# Shaping a minibinder against human C11orf68

The starting design is a 92-residue minibinder that lays its first helix and first two strands against the human UPF0696 protein C11orf68. All structures and binding outcomes described here come from computation, not experiment.

Target sequence: EDGFTAEHLAAEAMAADMDPWLVFDARTTPATELDAWLAKYPPSQVTRYGDPGSPNSEPVGWIAVYGQGYSPNSGDVQGLQAAWEALQTSGRPITPGTLRQLAITHHVLSGKWLMHLAPGFKLDHAWAGIARAVVEGQLQVAKVSPRAKEGGRQVICVYTDDFTDRLGVLEADSAIRAAGIKCLLTYKPDVYTYLGIYRANRWHLCPTLYESRFQLGGSARGSRVLDRANNVELT

Starting binder: SVTIRVEIRKGDRTYTFYWVVDSPEELRRFIELILEWLRYLGVDEVTVEVKADSPEEAREIAEILRELFKELGFKDVTIRVEGDKVEVTGTL

Structure prediction before any mutation:
Amino acid sequence: EDGFTAEHLAAEAMAADMDPWLVFDARTTPATELDAWLAKYPPSQVTRYGDPGSPNSEPVGWIAVYGQGYSPNSGDVQGLQAAWEALQTSGRPITPGTLRQLAITHHVLSGKWLMHLAPGFKLDHAWAGIARAVVEGQLQVAKVSPRAKEGGRQVICVYTDDFTDRLGVLEADSAIRAAGIKCLLTYKPDVYTYLGIYRANRWHLCPTLYESRFQLGGSARGSRVLDRANNVELT
Amino acid sequence: SVTIRVEIRKGDRTYTFYWVVDSPEELRRFIELILEWLRYLGVDEVTVEVKADSPEEAREIAEILRELFKELGFKDVTIRVEGDKVEVTGTL
């Protein structure tokens, strides 16, 4: 109950990554099967540990949907990690620009929009909308946490290929909004996850690069997106 | 700060995770949490590598890790300390 919370959440995420996942893979499964799969495995009812009465009998770490065009590309993570260790011993300053350059040099460019929702119909409806957007090709890959404990929020992660491609990140935000999502979104590059940087730290590195807030604009649902690093509105 | 690398073997799969903590107190709590989860998950082998700020700190951290691995039931615990780096491996 102190400054340890971010590390605790990171450890729980590690454990979830290592348990089995429930996956709808559009590369090998017809799109017409999606609605049945969503009905069988609503994230508010899929339990983290396979509780009695849930649709799963064994632990589930994540529920995921892979789009037709999904191609895993984690980049040179080993080289990134080695360069990070060398940088820390070099005496050179560590800044957000340093992390960006490491990510570019080692091609660790993926990132994700995150949303947090309480268990229930709103979560299941939001997930279904995101999953359909992935299968229809507007998004590439998404995952949602299962129900771990009563009253706890669950997270939906919507991945993008390149956090340095601002247009691509904003297009993913738009696709999320087109699916009817109105809650706060935060965007985090995966480079911070691979380096174990989950919270404020002595280098003042902020894993949250962008925030997106729903905003009606013009003729369609839109959002206001803030660049957290530069305190600049992008939209 | 202290960088922690955790390498985990479970079946045919290997996982590598990195964390940064601000102090040895946070290190002890975090590693205890991680090892408890890994024991629950039934992994085969865990290697924890820590880069300390000095060789003296590394030796102190090595003893912390040795105690945690044994307390949490890991077997065949091996420890290497080279300069400011500590590597502890254990199996379940």
């Amino acid at each position: 109950e102190d400054g340890f919370t971010a590390e605790h959440l990171a450890a729980e995420a590690m454990a979830a990554d290592m348990d089995p996942w429930l996956v709808f893979d559009a590369r090998t499964t017809p799109a017409t099967e999606l609605d049945a799969w969503l009905a069988k495995y609503p994230p508010s009812q899929v339990t983290r540990y396979g509780d009695p009465g849930s649709p799963n009998s064994e632990p589930v770490g994540w529920i995921a949907v892979y789009g037709q065009g999904y191609s895993p590309n984690s980049g040179d993570v080993q080289g990134l990690q080695a360069a990070w260790e060398a940088l820390q011993t070099s005496g050179r300053p560590i800044t957000p620009g340093t992390l960006r350059q490491l990510a570019i040099t080692h091609h660790v460019l993926s990132g994700k929009w995150l949303m947090h929702l309480a268990p229930g119909f709103k979560l299941d409806h939001a997930w279904a909308g995101i999953a359909r957007a992935v299968v229809e090709g507007q998004l590439q890959v998404a995952k949602v946490s299962p129900r771990a404990k009563e009253g706890g929020r669950q997270v939906i992660c919507v991945y993008t290929d390149d956090f340095t491609d601002r247009l691509g990140v904003l297009e993913a935000d738009s696709a999320i909004r087109a699916a009817g999502i109105k809650c706060l979104l935060t965007y985090k590059p995966d480079v911070y996850t691979y380096l174990g940087i989950y919270r404020a730290n002595r280098w003042h590195l902020c894993p949250t690069l962008y925030e997106s807030r729903f905003q009606l604009g013009g003729s369609a649902r839109g959002s206001r997106v803030l660049d957290r690093a530069n305190n600049v509105e992008l939209t | 700060s202290v960088t922690i690398r955790v390498e985990i073997r479970k079946g045919d799969r290997t996982y590598t995770f990195y964390w940064v903590v601000d102090s040895p107190e946070e290190l002890r709590r975090f590693i205890e949490l991680i090892l408890e989860w890994l024991r629950y998950l039934g992994v085969d082998e865990v290697t924890v590598e820590v880069k300390a700020d000095s060789p003296e700190e590394a030796r102190e951290i090595a003893e912390i890790l040795r105690e945690l691995f044994k307390e949490l039931g890991f077997k065949d615990v091996t420890i290497r300390v080279e300069g400011d780096k500590v590597e502890v491996t254990g199996t379940l």

The binder's Ile8, Tyr15, Phe17, Trp19, Ile34, Leu38 and Leu41 gather around Met14 and Met18 on a target helix. Binder Tyr18 and Val20 reach target Leu195 and Trp203, respectively, while binder Glu26 sits near the like-charged target Glu7.

Each candidate makes substitutions in the reference, the best binder so far, which is initially the starting design.

## The strands and the first helix

Does T3L/T16R strengthen or weaken the complex? The binder's Thr3, on strand 1, grazes target Gln88, and its Thr16, on strand 2, grazes target Gln81. The pair is predicted to do neither, so the reference stays. Leu3 only brushes target Trp84 and Gln88, and Arg16 target Gln78, probably too lightly to matter.

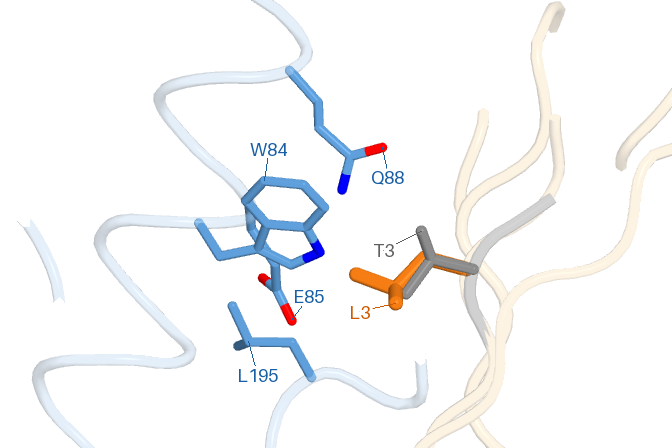
T3L is shown with target Trp84, Glu85, Gln88 and Leu195, with the old side chain gray, the new one orange and target residues blue. Each close-up shows one of several predicted models, with close polar atoms joined by dashes; the text counts only contacts that most of the models share.

Would E26R disrupt binding? It replaces the acid on the binder's first helix that faces target Glu7. No, predicted binding is greatly enhanced, and this candidate becomes the reference. Arg26 forms a salt bridge with target Glu7, rests against target Phe4 and hydrogen-bonds to the backbone of target Gly3. Turning repulsion into attraction likely helps here, despite the positive target Arg199 nearby.

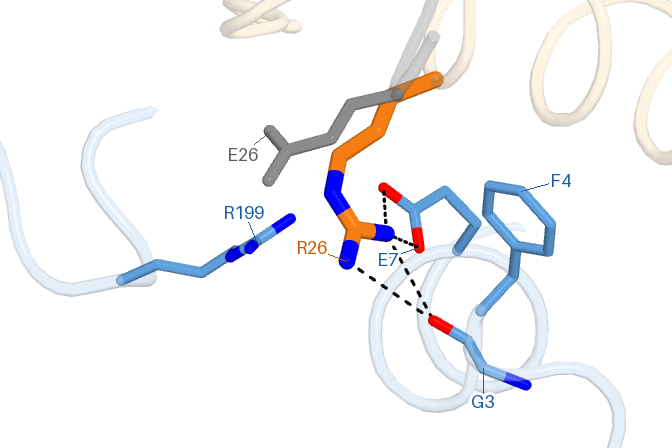
E26R is shown with target Gly3, Phe4, Glu7 and Arg199.

What is the net effect of I8M/W37K? Binder Ile8, on strand 1, touches target Met18, while Trp37, on the binder's helix, covers target Ala11, Glu12, Ala15 and Tyr49. The prediction is a net loss in binding. Met8 reaches both target Met14 and Met18, and Lys37 pairs with target Glu12 but leaves target Ala15 and Tyr49. An exposed salt bridge may poorly replace a broad ring, though either substitution could be responsible.

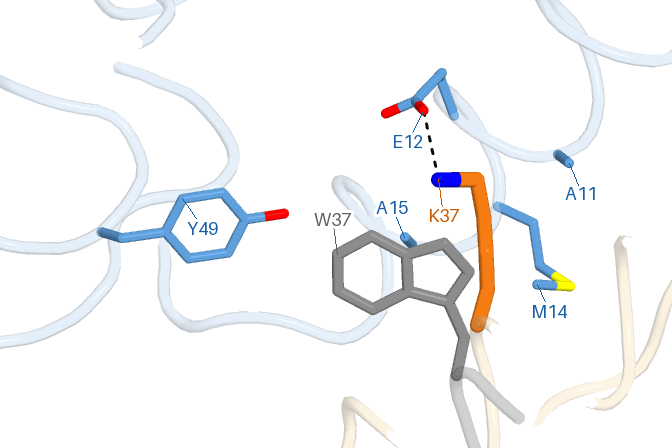
W37K is shown with target Ala11, Glu12, Met14, Ala15 and Tyr49.

How does F17A/L33Y affect recognition of the target? Binder Phe17, on strand 2, lies against target Met14, Asp17 and Met18, and the helix's Leu33 meets target Glu7 and His8. Predicted recognition suffers badly. No reliable pose emerges, so there are no new contacts to read. Alanine may hollow out the hydrophobic patch, tyrosine may crowd the helices, or both.

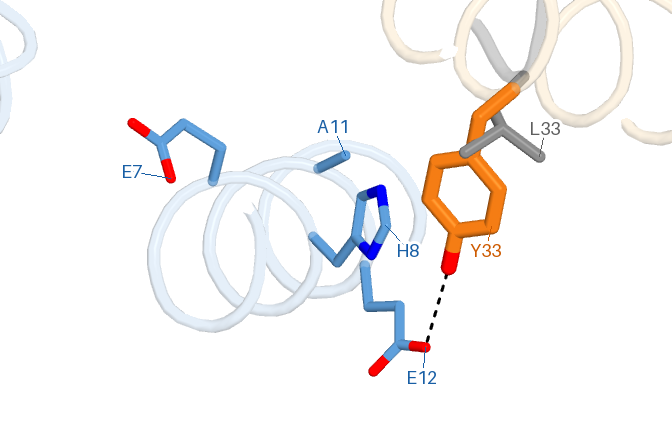
L33Y is shown with target Glu7, His8, Ala11 and Glu12.

Does T16R/R26K strengthen or weaken the complex? Binder Thr16 has no lasting contact in this reference, while Arg26 engages target Gly3, Phe4 and Glu7. The modelled complex strengthens, and both substitutions enter the reference. Arg16 skims target Gln78, and Lys26 stays against target Phe4 and Glu7 without the salt bridge. Elsewhere, binder Arg5 gains a salt bridge to target Glu85, which may help, but neither substitution can take sole credit.

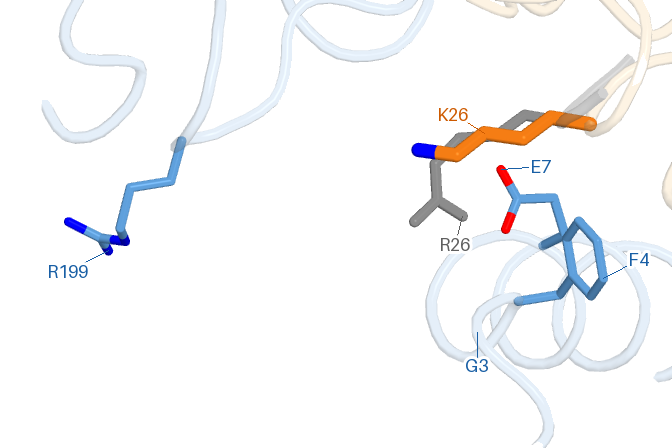
R26K is shown with target Gly3, Phe4, Glu7 and Arg199.

Would K26E/L33W disrupt binding? On the binder's helix, Lys26 touches target Phe4 and Glu7, and Leu33 touches target Glu7 and His8. Yes, predicted binding is severely disrupted, and the binder cannot be placed with confidence. Both candidates with an aromatic residue at binder position 33 fare badly, suggesting limited room, although neither tests that change alone.

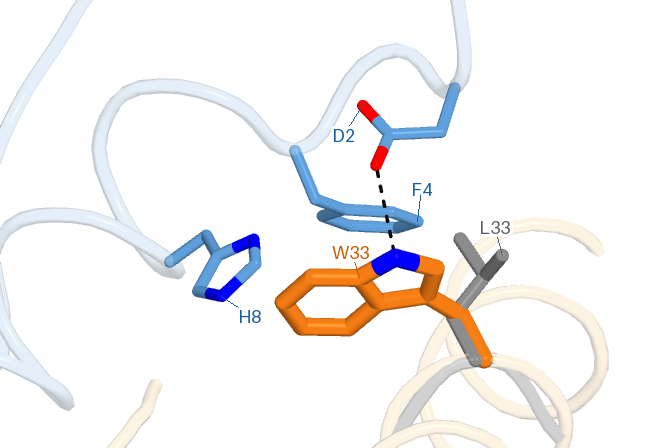
L33W is shown with target Asp2, Phe4 and His8, with the old binder laid onto the new pose.

## Around the loop between strand 2 and the helix

What is the net effect of D22S/K26E? Asp22, in the binder's loop, has no persistent target partner, while Lys26 rests on target Phe4 and Glu7. The computed result is a net loss in binding. Ser22 also finds no partner. Glu26 sits near target Glu7 but gains a hydrogen bond to target Tyr198 and a salt bridge to target Arg199. Binder positions 26 and 29 both lose contact with target Phe4, though the contacts do not clearly explain the loss.

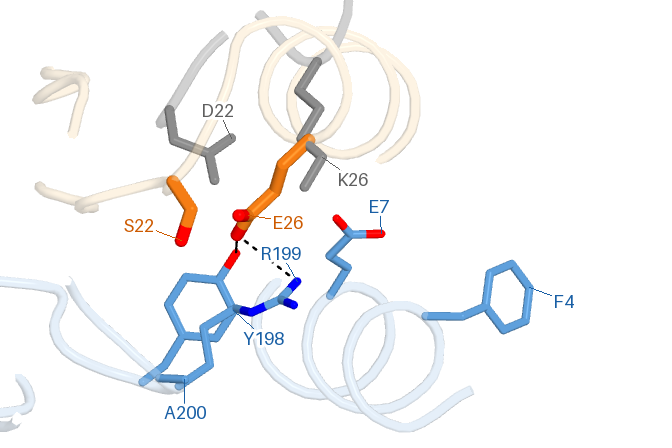
D22S/K26E is shown with target Phe4, Glu7, Tyr198, Arg199 and Ala200.

What does R16Y/D22E do to recognition? Binder Arg16 just reaches target Gln78, and Asp22 makes no steady contact. Predicted recognition suffers slightly. Tyr16 likewise grazes target Gln78 and binder Glu22 stays unengaged, leaving the small decline unexplained.

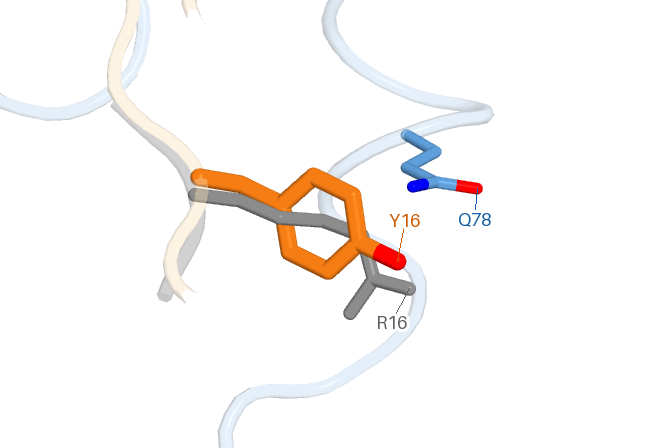
R16Y is shown with target Gln78.

## The binder's sheet near target Glu85

Does T3V/K26E strengthen or weaken the complex? Binder Thr3 now brushes target Glu85, and Lys26 lies against target Phe4 and Glu7. It is predicted to strengthen it, and this candidate becomes the reference. Val3 settles against target Glu85, and Glu26 again bonds to target Tyr198 and Arg199. The binder's Trp19 and Val21 meet target Tyr198, and its Val20 forms a backbone hydrogen bond with target Gly196. Since K26E loses ground when paired with D22S, valine may be what helps seat the sheet.

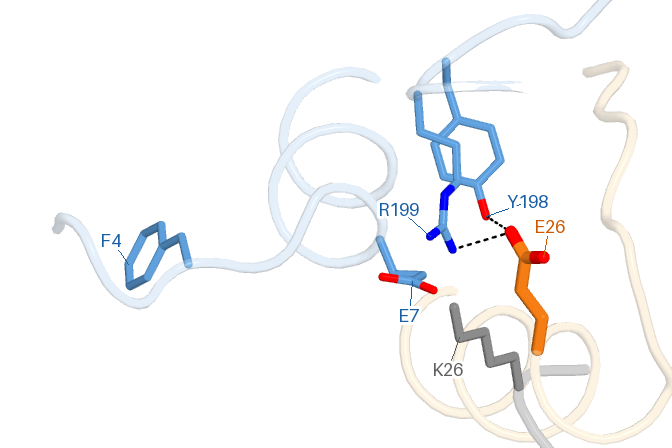
K26E is shown with target Phe4, Glu7, Tyr198 and Arg199.

Would V3T/K51W disrupt binding? Binder Val3 presses on target Glu85, which Lys51, on strand 3, only skims. Yes, modelled binding falls sharply. Thr3 hydrogen-bonds to target Gln88, and Trp51 covers target Glu85 and Gln88, but binder Val21 and Glu26 lose their links to target Tyr198. The new contacts may come at the price of a poorer overall fit.

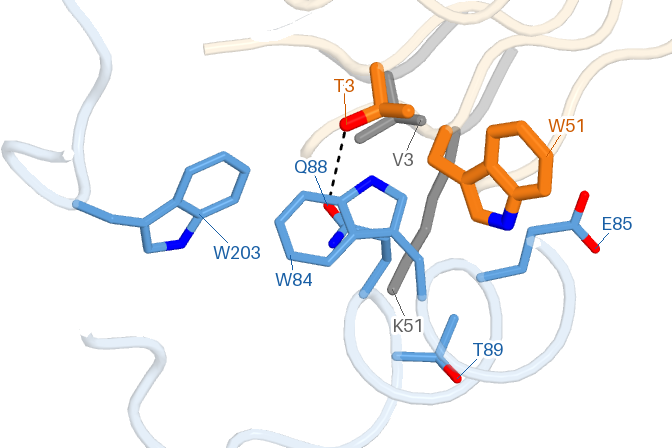
V3T/K51W is shown with target Trp84, Glu85, Gln88, Thr89 and Trp203, with the old binder laid onto the new pose.

What is the net effect of V3T/K10L? On the binder's first strand, Val3 contacts target Glu85 and Lys10 has no regular partner. A large net loss in binding is predicted. Thr3 still touches target Glu85, and Leu10 grazes target Met18. However, binder Trp19 and Val21 leave target Tyr198 and the backbone bond to target Gly196 disappears, suggesting that strand 2 sits less snugly.

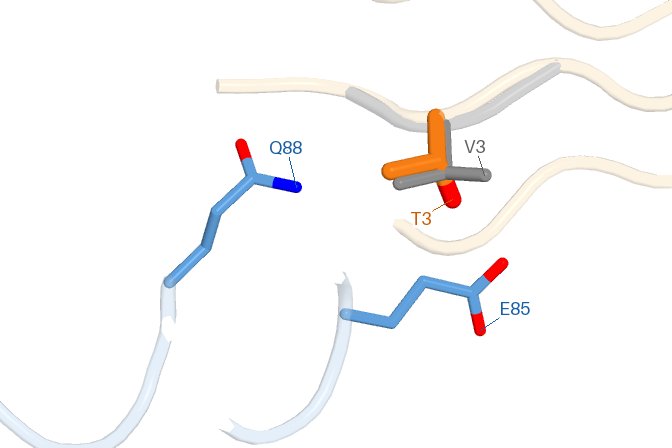
V3T is shown with target Glu85 and Gln88.

How does V3T/Y18F affect recognition? Binder Val3 touches target Glu85, while Tyr18, on strand 2, hydrogen-bonds to that residue and lies against target Gln81, Trp84 and Leu195. Predicted recognition looks essentially the same, so the reference stays. Phe18 keeps the ring contacts, and Thr3 now hydrogen-bonds to target Glu85, perhaps standing in for the lost hydroxyl. The contacts with target Tyr198 survive, which may be why threonine is tolerated here.

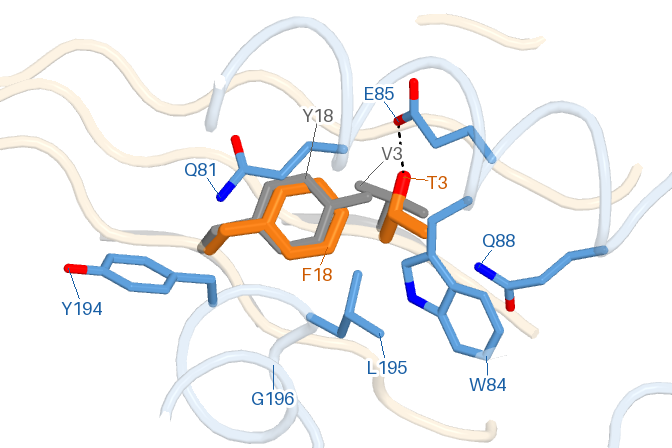
V3T/Y18F is shown with target Gln81, Trp84, Glu85, Gln88, Tyr194, Leu195 and Gly196.

Does V3T/E49Y strengthen or weaken the complex? Binder Val3 rests on target Glu85, whereas Glu49, on strand 3, has no stable target contact. The modelled complex weakens greatly. Tyr49 finds no partner, and Thr3 turns to hydrogen-bond with target Gln88. Binder Val21 and Glu26 again lose their links to target Tyr198, a plausible cause that cannot be pinned on either substitution.

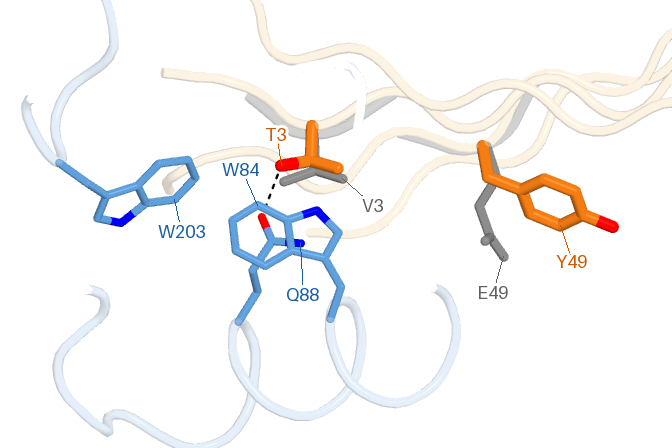
V3T/E49Y is shown with target Trp84, Gln88 and Trp203, with the old binder laid onto the new pose.

Would Y15W/E26R/K85R disrupt binding? Binder Tyr15, on strand 2, touches target Met18, Glu26 holds target Tyr198 and Arg199, and Lys85, on strand 5, has no lasting target contact. Probably yes: predicted binding seems weaker, and the reference stays. Trp15 keeps target Met18, while the binder's Arg26 and Arg85 form salt bridges with target Glu7 and Glu85, respectively. Those gains may not repay strand 2's lost contacts with target Trp84, Gly196 and Tyr198.

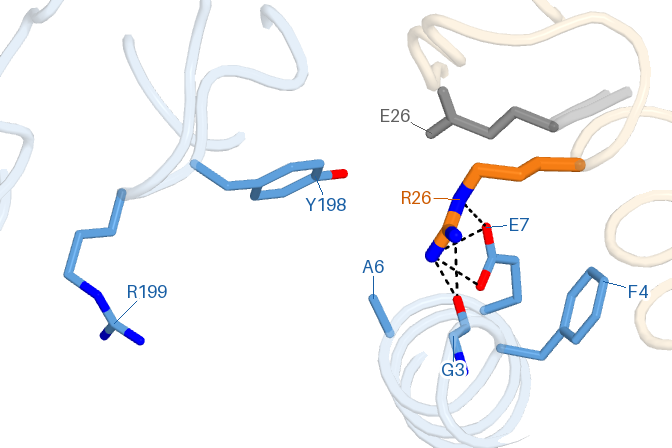
E26R is shown with target Gly3, Phe4, Ala6, Glu7, Tyr198 and Arg199.

## The whole interface

The best design overall is the T3V/K26E candidate. Because position 26 returns to glutamate, it differs from the start only by T3V/T16R, yet it is predicted to bind far better, with a confidently modelled interface.

Final binder: SVVIRVEIRKGDRTYRFYWVVDSPEELRRFIELILEWLRYLGVDEVTVEVKADSPEEAREIAEILRELFKELGFKDVTIRVEGDKVEVTGTL

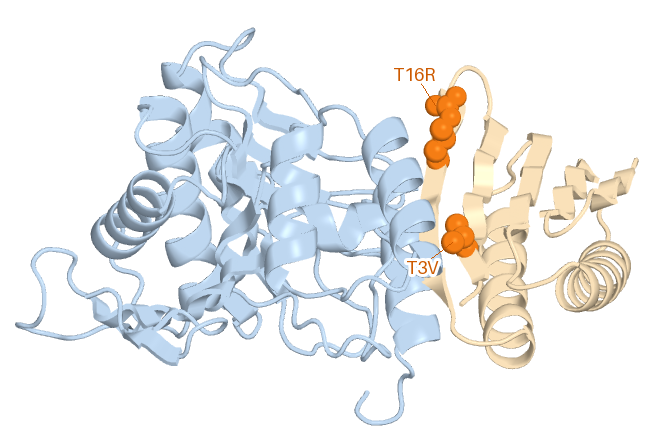
The final complex is shown with the target pale blue, the binder pale orange and the side chains that differ from the start as orange spheres.

The predictions favor a hydrophobic cradle for the target helix bearing Met14 and Met18, including binder Phe17, Trp19, Ile34, Trp37, Leu38 and Leu41. Shrinking binder Phe17, putting lysine at 37 or replacing Leu33 with an aromatic residue looks risky, although each is tested only alongside another change.

On the binder's sheet, they favor compact, nonpolar valine at 3, with arginine at 16. Leucine at 3 brings no comparable gain, and a return to threonine usually accompanies a large loss. Position 18 suits an aromatic ring, whose hydroxyl appears dispensable alongside Thr3.

Binder position 26 suits a charged side chain with a partner: a positive one near target Glu7, or glutamate reaching target Tyr198 and Arg199. In the latter arrangement, the predictions favor preserving the hold of binder residues 19 to 21 on target Gly196 and Tyr198 over adding bulky rings or salt bridges at the margins.